# Tuning a minibinder against a Rhizobium repeat protein

The target is a tetratricopeptide repeat protein from Rhizobium, or possibly one domain of it. Its site spans several helices and loops, where aromatic and aliphatic side chains lie among charged ones. All structures and changes in binding described here come from computer prediction, not laboratory measurement.

Target sequence: MGRPERGLAAAQIALRINPRHPSWYNYYLSRILFQLGRYSEAAVLLEQRTFDSPIRHPRDMAWRAAAYGHLGRIEEANECGDVFVQAVRTLWIGDPAAGPAEYVDWLVDVSYLREPRDVERLRAGLRLAGLPA

Starting binder, 68 residues: MKLSEEIKEEIRKHLKKQKKYSKNKELLYDFAADKLINKYPEEFSNAAETLEAIKENIDIDEIIKEVQ

In silico complex, binder last:
Amino acid sequence: MGRPERGLAAAQIALRINPRHPSWYNYYLSRILFQLGRYSEAAVLLEQRTFDSPIRHPRDMAWRAAAYGHLGRIEEANECGDVFVQAVRTLWIGDPAAGPAEYVDWLVDVSYLREPRDVERLRAGLRLAGLPA
Amino acid sequence: MKLSEEIKEEIRKHLKKQKKYSKNKELLYDFAADKLINKYPEEFSNAAETLEAIKENIDIDEIIKEVQ
């Protein structure tokens, strides 16, 4: 269910057991923190991730953009949103008429957020970042 | 780790949808792991193990090739 506090506790325990692995830890923990409204902590974790390929980080850029949006860091939010759009466009083989709104819909779908409030929290942050969410 | 037939079907259905937008295997595996971790957090709480279970149980090359 939408019990992010339980997910946070489980993730923190797993990290205490195996803290040197894996790179996706900061991604999942950042999503839990975001769902809890702890946007600054989520942003810090996402900022610590490093990528050598844009195709691997479009979701990270979207979640960063949303976190910055909720934090009122609008210039940074816009920059991450632009990176997200460009990264999705590079990998996109769907409808060639698709634009940023379709890319946001796709991101939401692949994020598999079970609760409507979690979807709206993400979309609201993306709108604050200047995306058609 | 073995995945139930119900879970495997759920993953295949999700990936058949997502491959219409990108056929990058790494992203598709990540999307499948995201789905399991978020939907079944008590069963799939370790991302590395979840990803490996998906790779062991799902033939992603077959999924990518079959639709076209």

At the outset, the binder's first helix lies against target Trp92, Trp106, Asp109 and Val110. Its second helix reaches target Tyr28, Arg56, Arg59 and Tyr112, and its third meets target Trp24 and Tyr28. Each round makes one or more substitutions in the binder and compares the result with the working design, the best version so far.

## The second helix and its flanking loops

Round 1 puts methionine in place of Asn38 and proline in place of Ala47. The pair comes out ahead in the prediction and enters the working design. In the second helix, Met38 keeps the asparagine's contact with target Tyr112 and also reaches target Arg31. In the third, Pro47 adds target Tyr25 to the alanine's neighbors, target Trp24 and Tyr28. Both offer more nonpolar surface to aromatic rings, which may help, but their contributions cannot be separated.

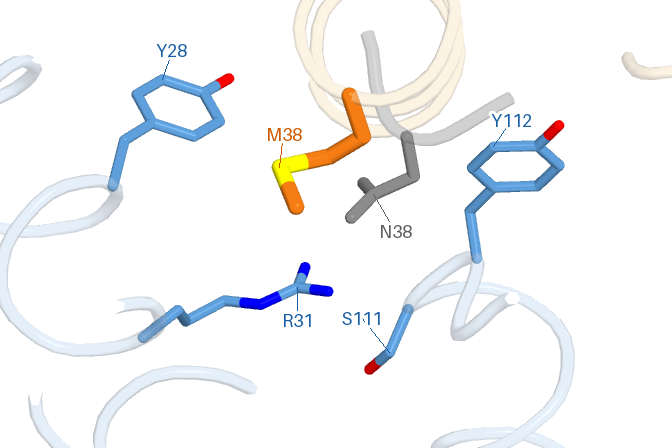
Methionine (orange) in place of Asn38 (gray), with target Tyr28, Arg31, Ser111 and Tyr112 in blue. Here and below, any dashes link polar atoms that lie close in one sampled model; only those that persist from model to model count as bonds in the text.

Round 2 tries isoleucine in place of Lys23, threonine in place of Glu26 and phenylalanine in place of Asp30. This variant falls far behind in the prediction. Loop residue Lys23 had rested on target Ile93, while in the second helix Glu26 hydrogen-bonded to target Ser53 and Asp30 formed a salt bridge with target Arg56. All three charges are gone, but with no reliable placement for the variant, the cause stays open.

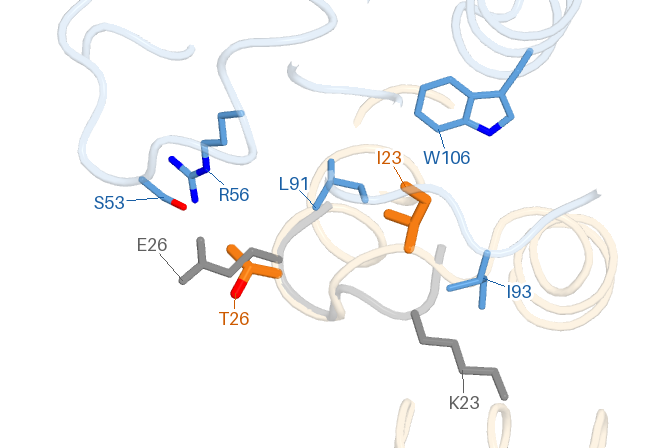
Isoleucine in place of Lys23 and threonine in place of Glu26, overlaid on the earlier pose near target Ser53, Arg56 and Ile93.

Round 3 brings tryptophan in place of Lys39, alanine in place of Pro41 and tryptophan in place of Ser45. It comes out far behind in the prediction. Lys39, in the second helix, had leaned on target Tyr112. In the following loop, Pro41 had no consistent partner and Ser45 only grazed target Ala14. The new pose is uncertain, so crowding by the tryptophans and a loosened loop are only possibilities.

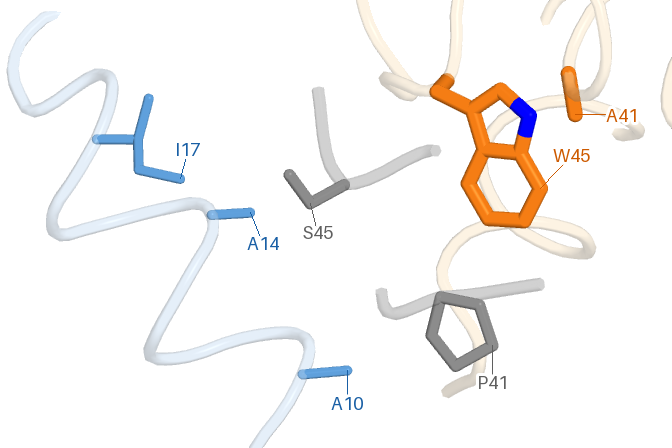
Tryptophan in place of Ser45 and alanine in place of Pro41, overlaid on the earlier pose near target Ala10, Ala14 and Ile17.

## Around target Ile93 and Trp106

With proline in place of Lys23, round 4 comes out behind in the prediction. The proline hardly reaches target Ile93, where the lysine had rested. Binder Tyr21 loses its backbone hydrogen bond with that residue, and binder Gln18 loses its bond to target Asp109. New contacts with target Val88, Leu91 and Trp92 do not compensate. Proline restricts the backbone and may shift this loop out of alignment.

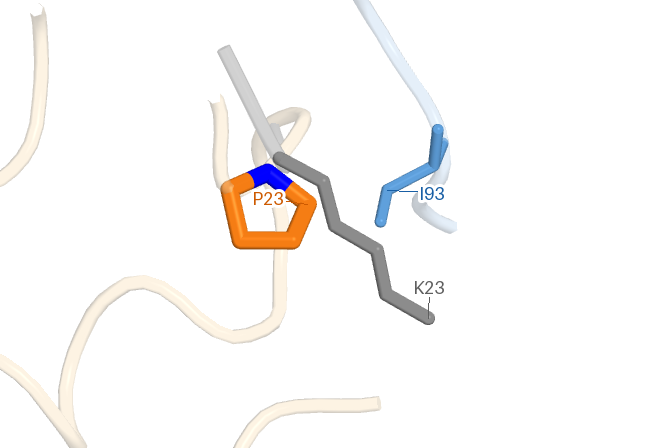
Proline in place of Lys23, beside target Ile93.

Round 5 tests arginine in place of Gln18, in the first helix, and ends up behind in the prediction. Glutamine hydrogen-bonds to target Trp106 and Asp109. Arginine keeps the packing on target Val110 and bonds to the backbone of Asp109, but gives up Trp106. Binder Lys17 also loses its salt bridge to Asp109, so in this setting the added positive charge brings no ion pair of its own and an existing one disappears.

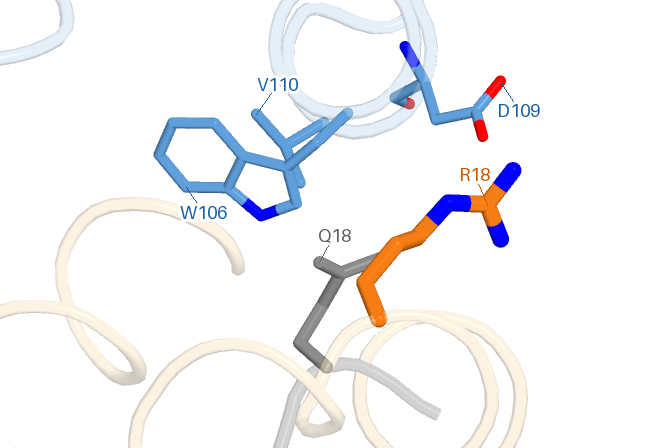
Arginine in place of Gln18, with target Trp106, Asp109 and Val110.

Lysine in place of Phe31, in round 6, leaves the design far behind in the prediction. From the second helix, the phenylalanine ring sits against target Trp106 and Val110, whereas the lysine variant has no dependable pose. Burying a charge against such a nonpolar patch is costly, so this single substitution suggests that Phe31 is a hydrophobic anchor.

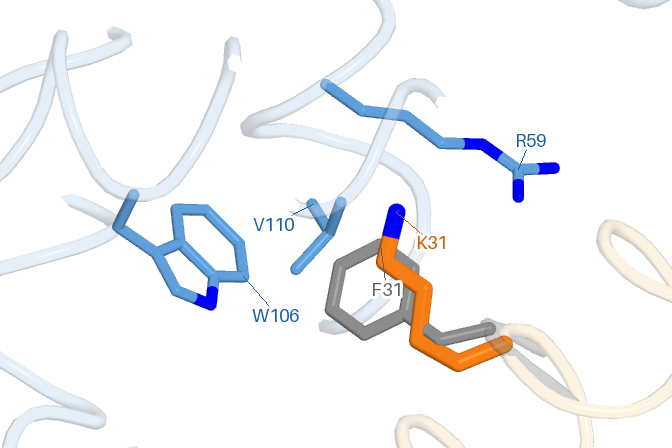
Lysine in place of Phe31, with target Arg59, Trp106 and Val110.

## Along the second helix and into the next loop

In round 7, phenylalanine in place of Ile37 comes out behind in the prediction. Both side chains lie against target Tyr28, and binder Asp30 gains a contact with target Arg59. The contacts do not explain the loss, though they show that the larger ring finds no additional partner.

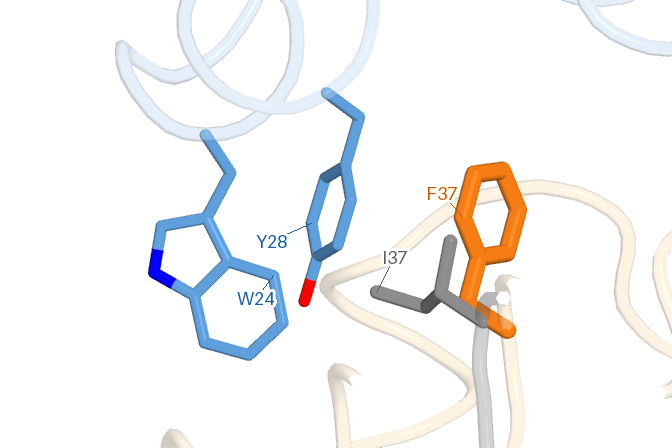
Phenylalanine in place of Ile37, with target Trp24 and Tyr28.

Round 8 combines isoleucine in place of Leu27 with phenylalanine in place of Asn46, and lands behind in the prediction. Leu27, in the second helix, nestles among target Ile55, Leu91 and Trp106, but isoleucine meets only target His57. In the loop, Phe46 lies on target Ala14, where asparagine had brushed target Asn18. Isoleucine branches closer to the backbone and may fit less well, although either substitution could be responsible.

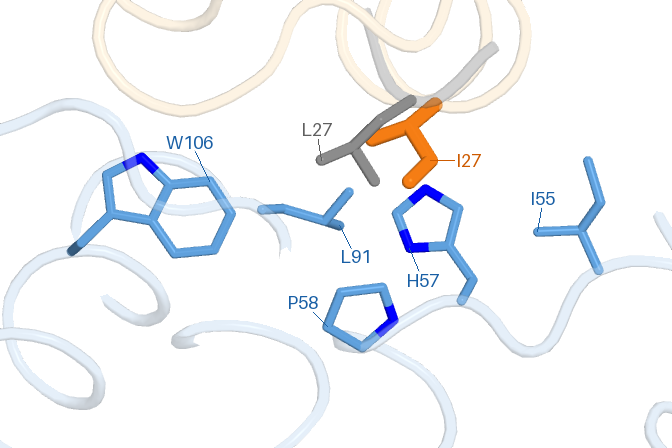
Isoleucine in place of Leu27, with target Ile55, His57, Leu91 and Trp106.

Round 9, with isoleucine in place of Ser45, comes out about level in the prediction and is not kept. The loop's faint contact with target Ala14 becomes proper packing, and binder Glu42 forms a salt bridge with target Arg6. Extra contacts at this edge evidently need not improve the design.

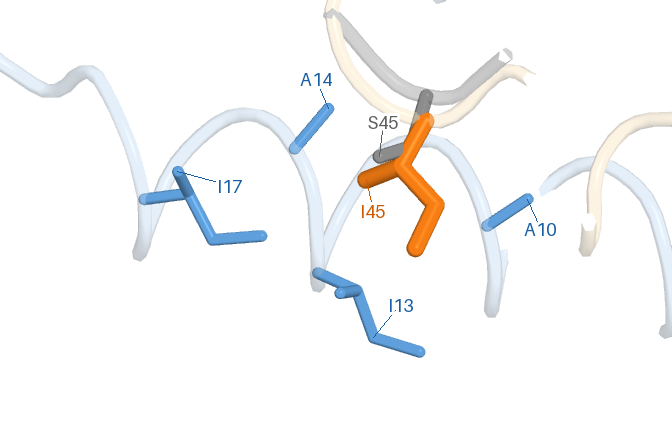
Isoleucine in place of Ser45, with target Ala10, Ile13, Ala14 and Ile17.

## From target Leu91 to Tyr112

Round 10 places isoleucine in place of Ser22, in the loop after the first helix. The variant comes out far ahead in the prediction and becomes the working design. Serine only skimmed target Leu91 and Ile93, while isoleucine settles against Leu91 and target Trp106. A nonpolar side chain probably fills space that the small, polar serine left open. The second helix also adjusts: binder Leu27 trades target Ile55 for His57, binder Asp30 hydrogen-bonds to that histidine, and binder Phe31 reaches target Arg59.

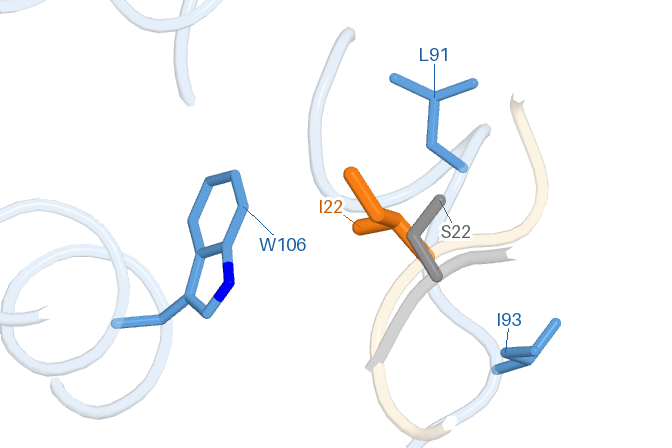
Isoleucine in place of Ser22, with target Leu91, Ile93 and Trp106.

Round 11 returns to arginine in place of Gln18, now alongside Ile22, and drops far behind in the prediction. Glutamine's hydrogen bonds to target Trp106 and Asp109 vanish, and arginine finds no lasting partner. Binder Lys17, Tyr21 and Leu27 lose their respective contacts with target Asp109, Trp92 and Leu91. Although binder Lys20 picks up Trp92, this end of the interface appears to come loose.

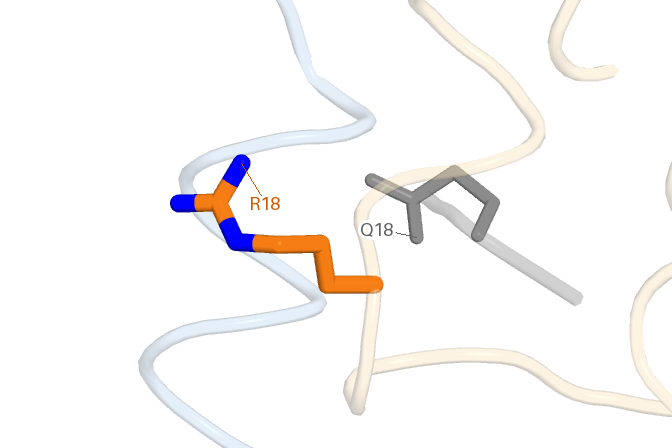
Arginine in place of Gln18, with the old binder overlaid on the new pose and no target residue close enough to draw.

Glutamate in place of His14 puts round 12 ahead in the prediction, and the working design adopts it. The histidine, in the first helix, had no regular contact. Glutamate lies against target Tyr112 and hydrogen-bonds to it, and the backbone of binder Phe31 also bonds to that tyrosine. These gains apparently outweigh the like charge of nearby target Asp109 and the loss of the recent contacts with target His57 and Arg59.

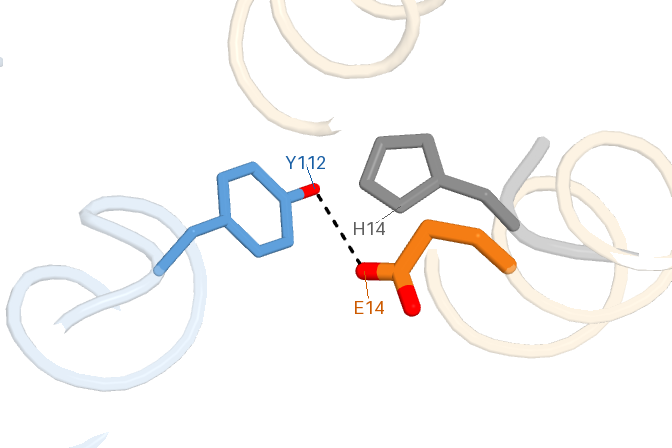
Glutamate in place of His14, beside target Tyr112.

Round 13 tries tyrosine in place of Lys35, in the second helix. The prediction is essentially level, so lysine stays. Either side chain rests on target Tyr112, while the backbone bond from binder Phe31 is lost. The lysine's hydrocarbon stem seems to serve as well as a ring here.

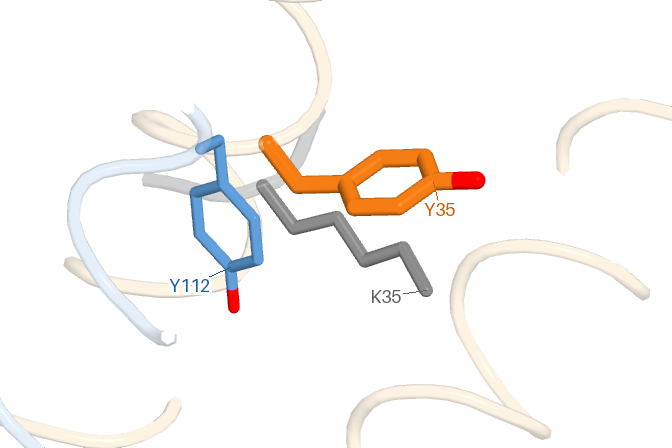
Tyrosine in place of Lys35, beside target Tyr112.

In round 14, arginine in place of Gln18, this time with Glu14 present, comes out behind in the prediction. Arginine now forms a salt bridge with target Asp109 and hydrogen-bonds to its backbone and to target Tyr112. Binder Glu14 also no longer sits close to Asp109. These favorable-looking changes do not account for the result, though glutamine's bond to target Trp106 is again missing.

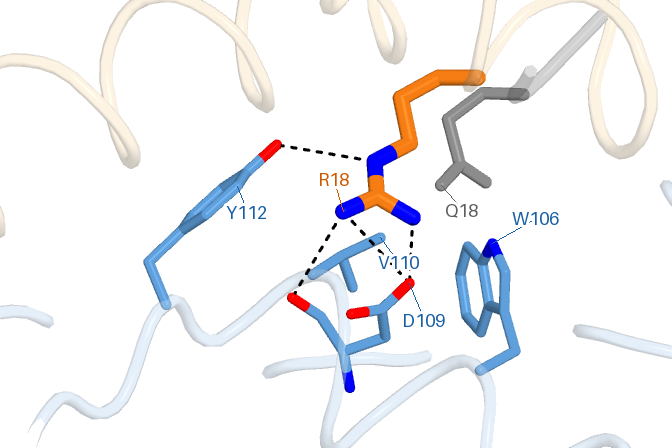
Arginine in place of Gln18, with target Trp106, Asp109, Val110 and Tyr112.

## Around target Arg56, Arg59 and Tyr28

Tyrosine in place of Glu26 leaves round 15 roughly level in the prediction, and it is set aside. Glutamate by now only grazes target Arg56, and tyrosine makes no consistent contact, although binder Leu27, Asp30 and Phe31 engage target His57. This second-helix position seems to contribute little directly.

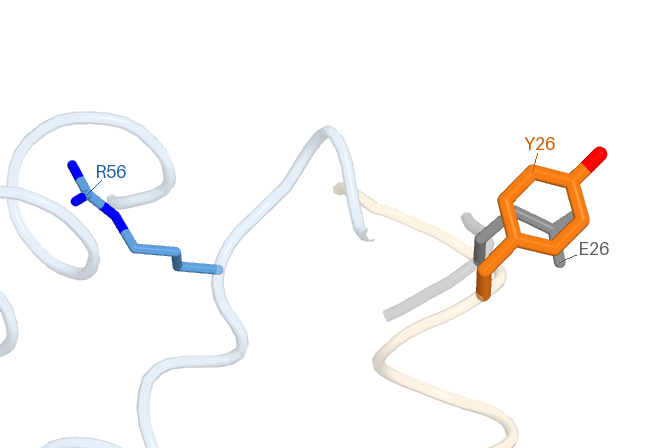
Tyrosine in place of Glu26, near target Arg56.

Round 16 uses histidine in place of Asp30 and also finishes level in the prediction, so aspartate remains. Aspartate contacts target Trp24 and forms a salt bridge with target Arg56, whereas histidine merely brushes target His57 and Arg59. The ion pair appears dispensable, perhaps because water competes for both charges.

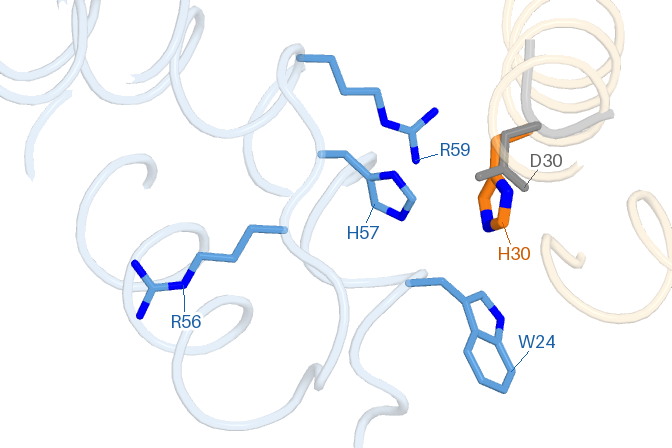
Histidine in place of Asp30, with target Trp24, Arg56, His57 and Arg59.

For round 17, methionine in place of Pro47 comes out neither ahead nor behind in the prediction, and proline is retained. Methionine keeps target Trp24 but lets go of target Tyr25 and Tyr28. Meanwhile, binder Phe31 regains target Arg59 and binder Asp34 pairs with target Arg31. Proline's wider reach therefore seems inessential.

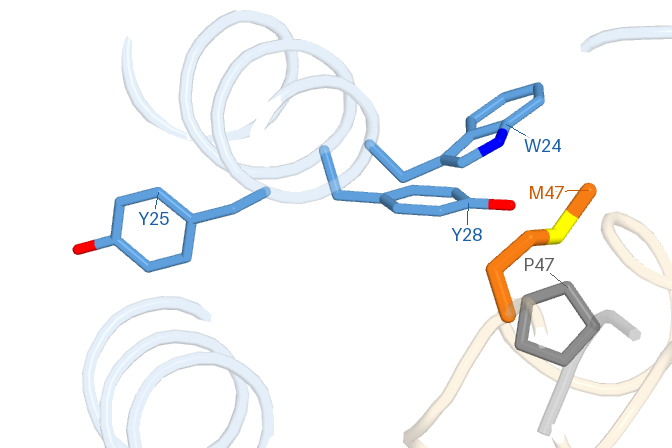
Methionine in place of Pro47, with target Trp24, Tyr25 and Tyr28.

Round 18 combines arginine in place of Gln18, serine in place of Asp34 and glutamate in place of Lys39. Together they come out ahead in the prediction and are carried forward. Arg18 forms a salt bridge with target Asp109, while binder Lys17 loses its own and binder Glu14 no longer lies close to that like charge. In the second helix, Ser34 exchanges aspartate's salt bridge to target Arg59 for a hydrogen bond, keeps its contacts with target Tyr28 and Tyr112, and adds a backbone bond to Tyr28. Binder Phe31 regains Arg59 but loses its bond to Tyr112.

Glu39, like the lysine before it, only grazes target Arg114, though its charge is now complementary. Because arginine alone falls behind each time, the gain probably comes from the other substitutions or from the combination.

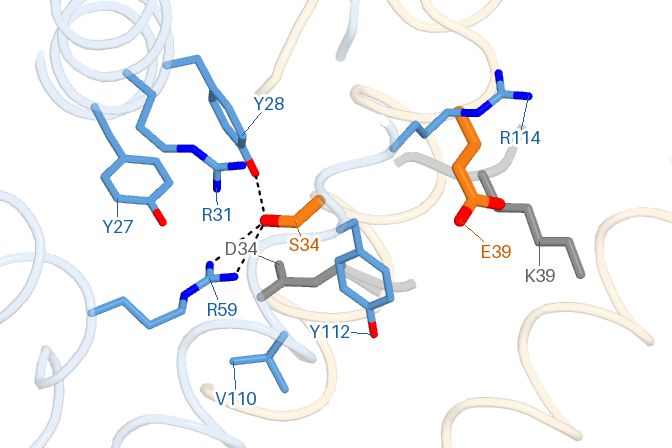
Serine in place of Asp34 and glutamate in place of Lys39, with target Tyr28, Arg59, Tyr112 and Arg114.

## The whole interface

The design from round 18 is the best overall. It comes out far ahead of the start in the prediction, with a confidently modelled interface, and carries Glu14, Arg18, Ile22, Ser34, Met38, Glu39 and Pro47.

Final binder: MKLSEEIKEEIRKELKKRKKYIKNKELLYDFAASKLIMEYPEEFSNPAETLEAIKENIDIDEIIKEVQ

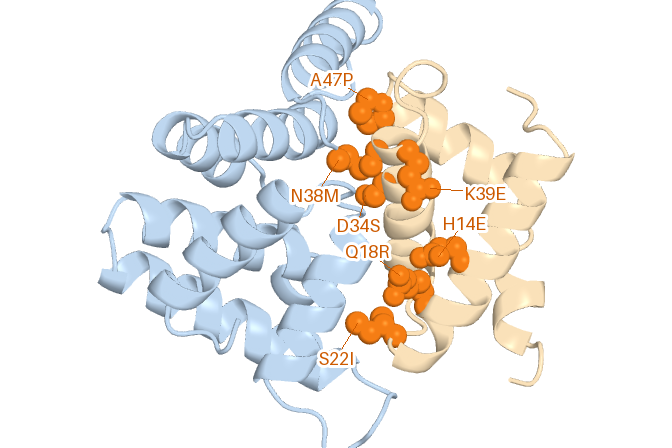
The final complex, with the target in pale blue, the binder in pale orange and the substituted side chains as orange spheres.

The predictions favor, above all, nonpolar cover for target Leu91, Trp92, Trp106 and Val110. The binder provides it through an aliphatic side chain at position 22 and aromatic rings at 21 and 31, with the backbone of Tyr21 bonded to target Ile93. They also favor a hydrogen-bond acceptor at binder position 14 for target Tyr112. Binder Ile37, Met38 and Pro47 extend the nonpolar contact across target Tyr28, Tyr112 and Trp24, and the small, polar Ser34 bonds to target Tyr28 and Arg59, although the support for Ser34, Met38 and Pro47 comes from combined substitutions.

Binder positions 26, 30, 35, 45 and 47 each tolerate an alternative without predicted gain. The predictions argue against lysine at 31, proline at 23, phenylalanine at 37, and arginine at 18 unless Ser34 and Glu39 accompany it.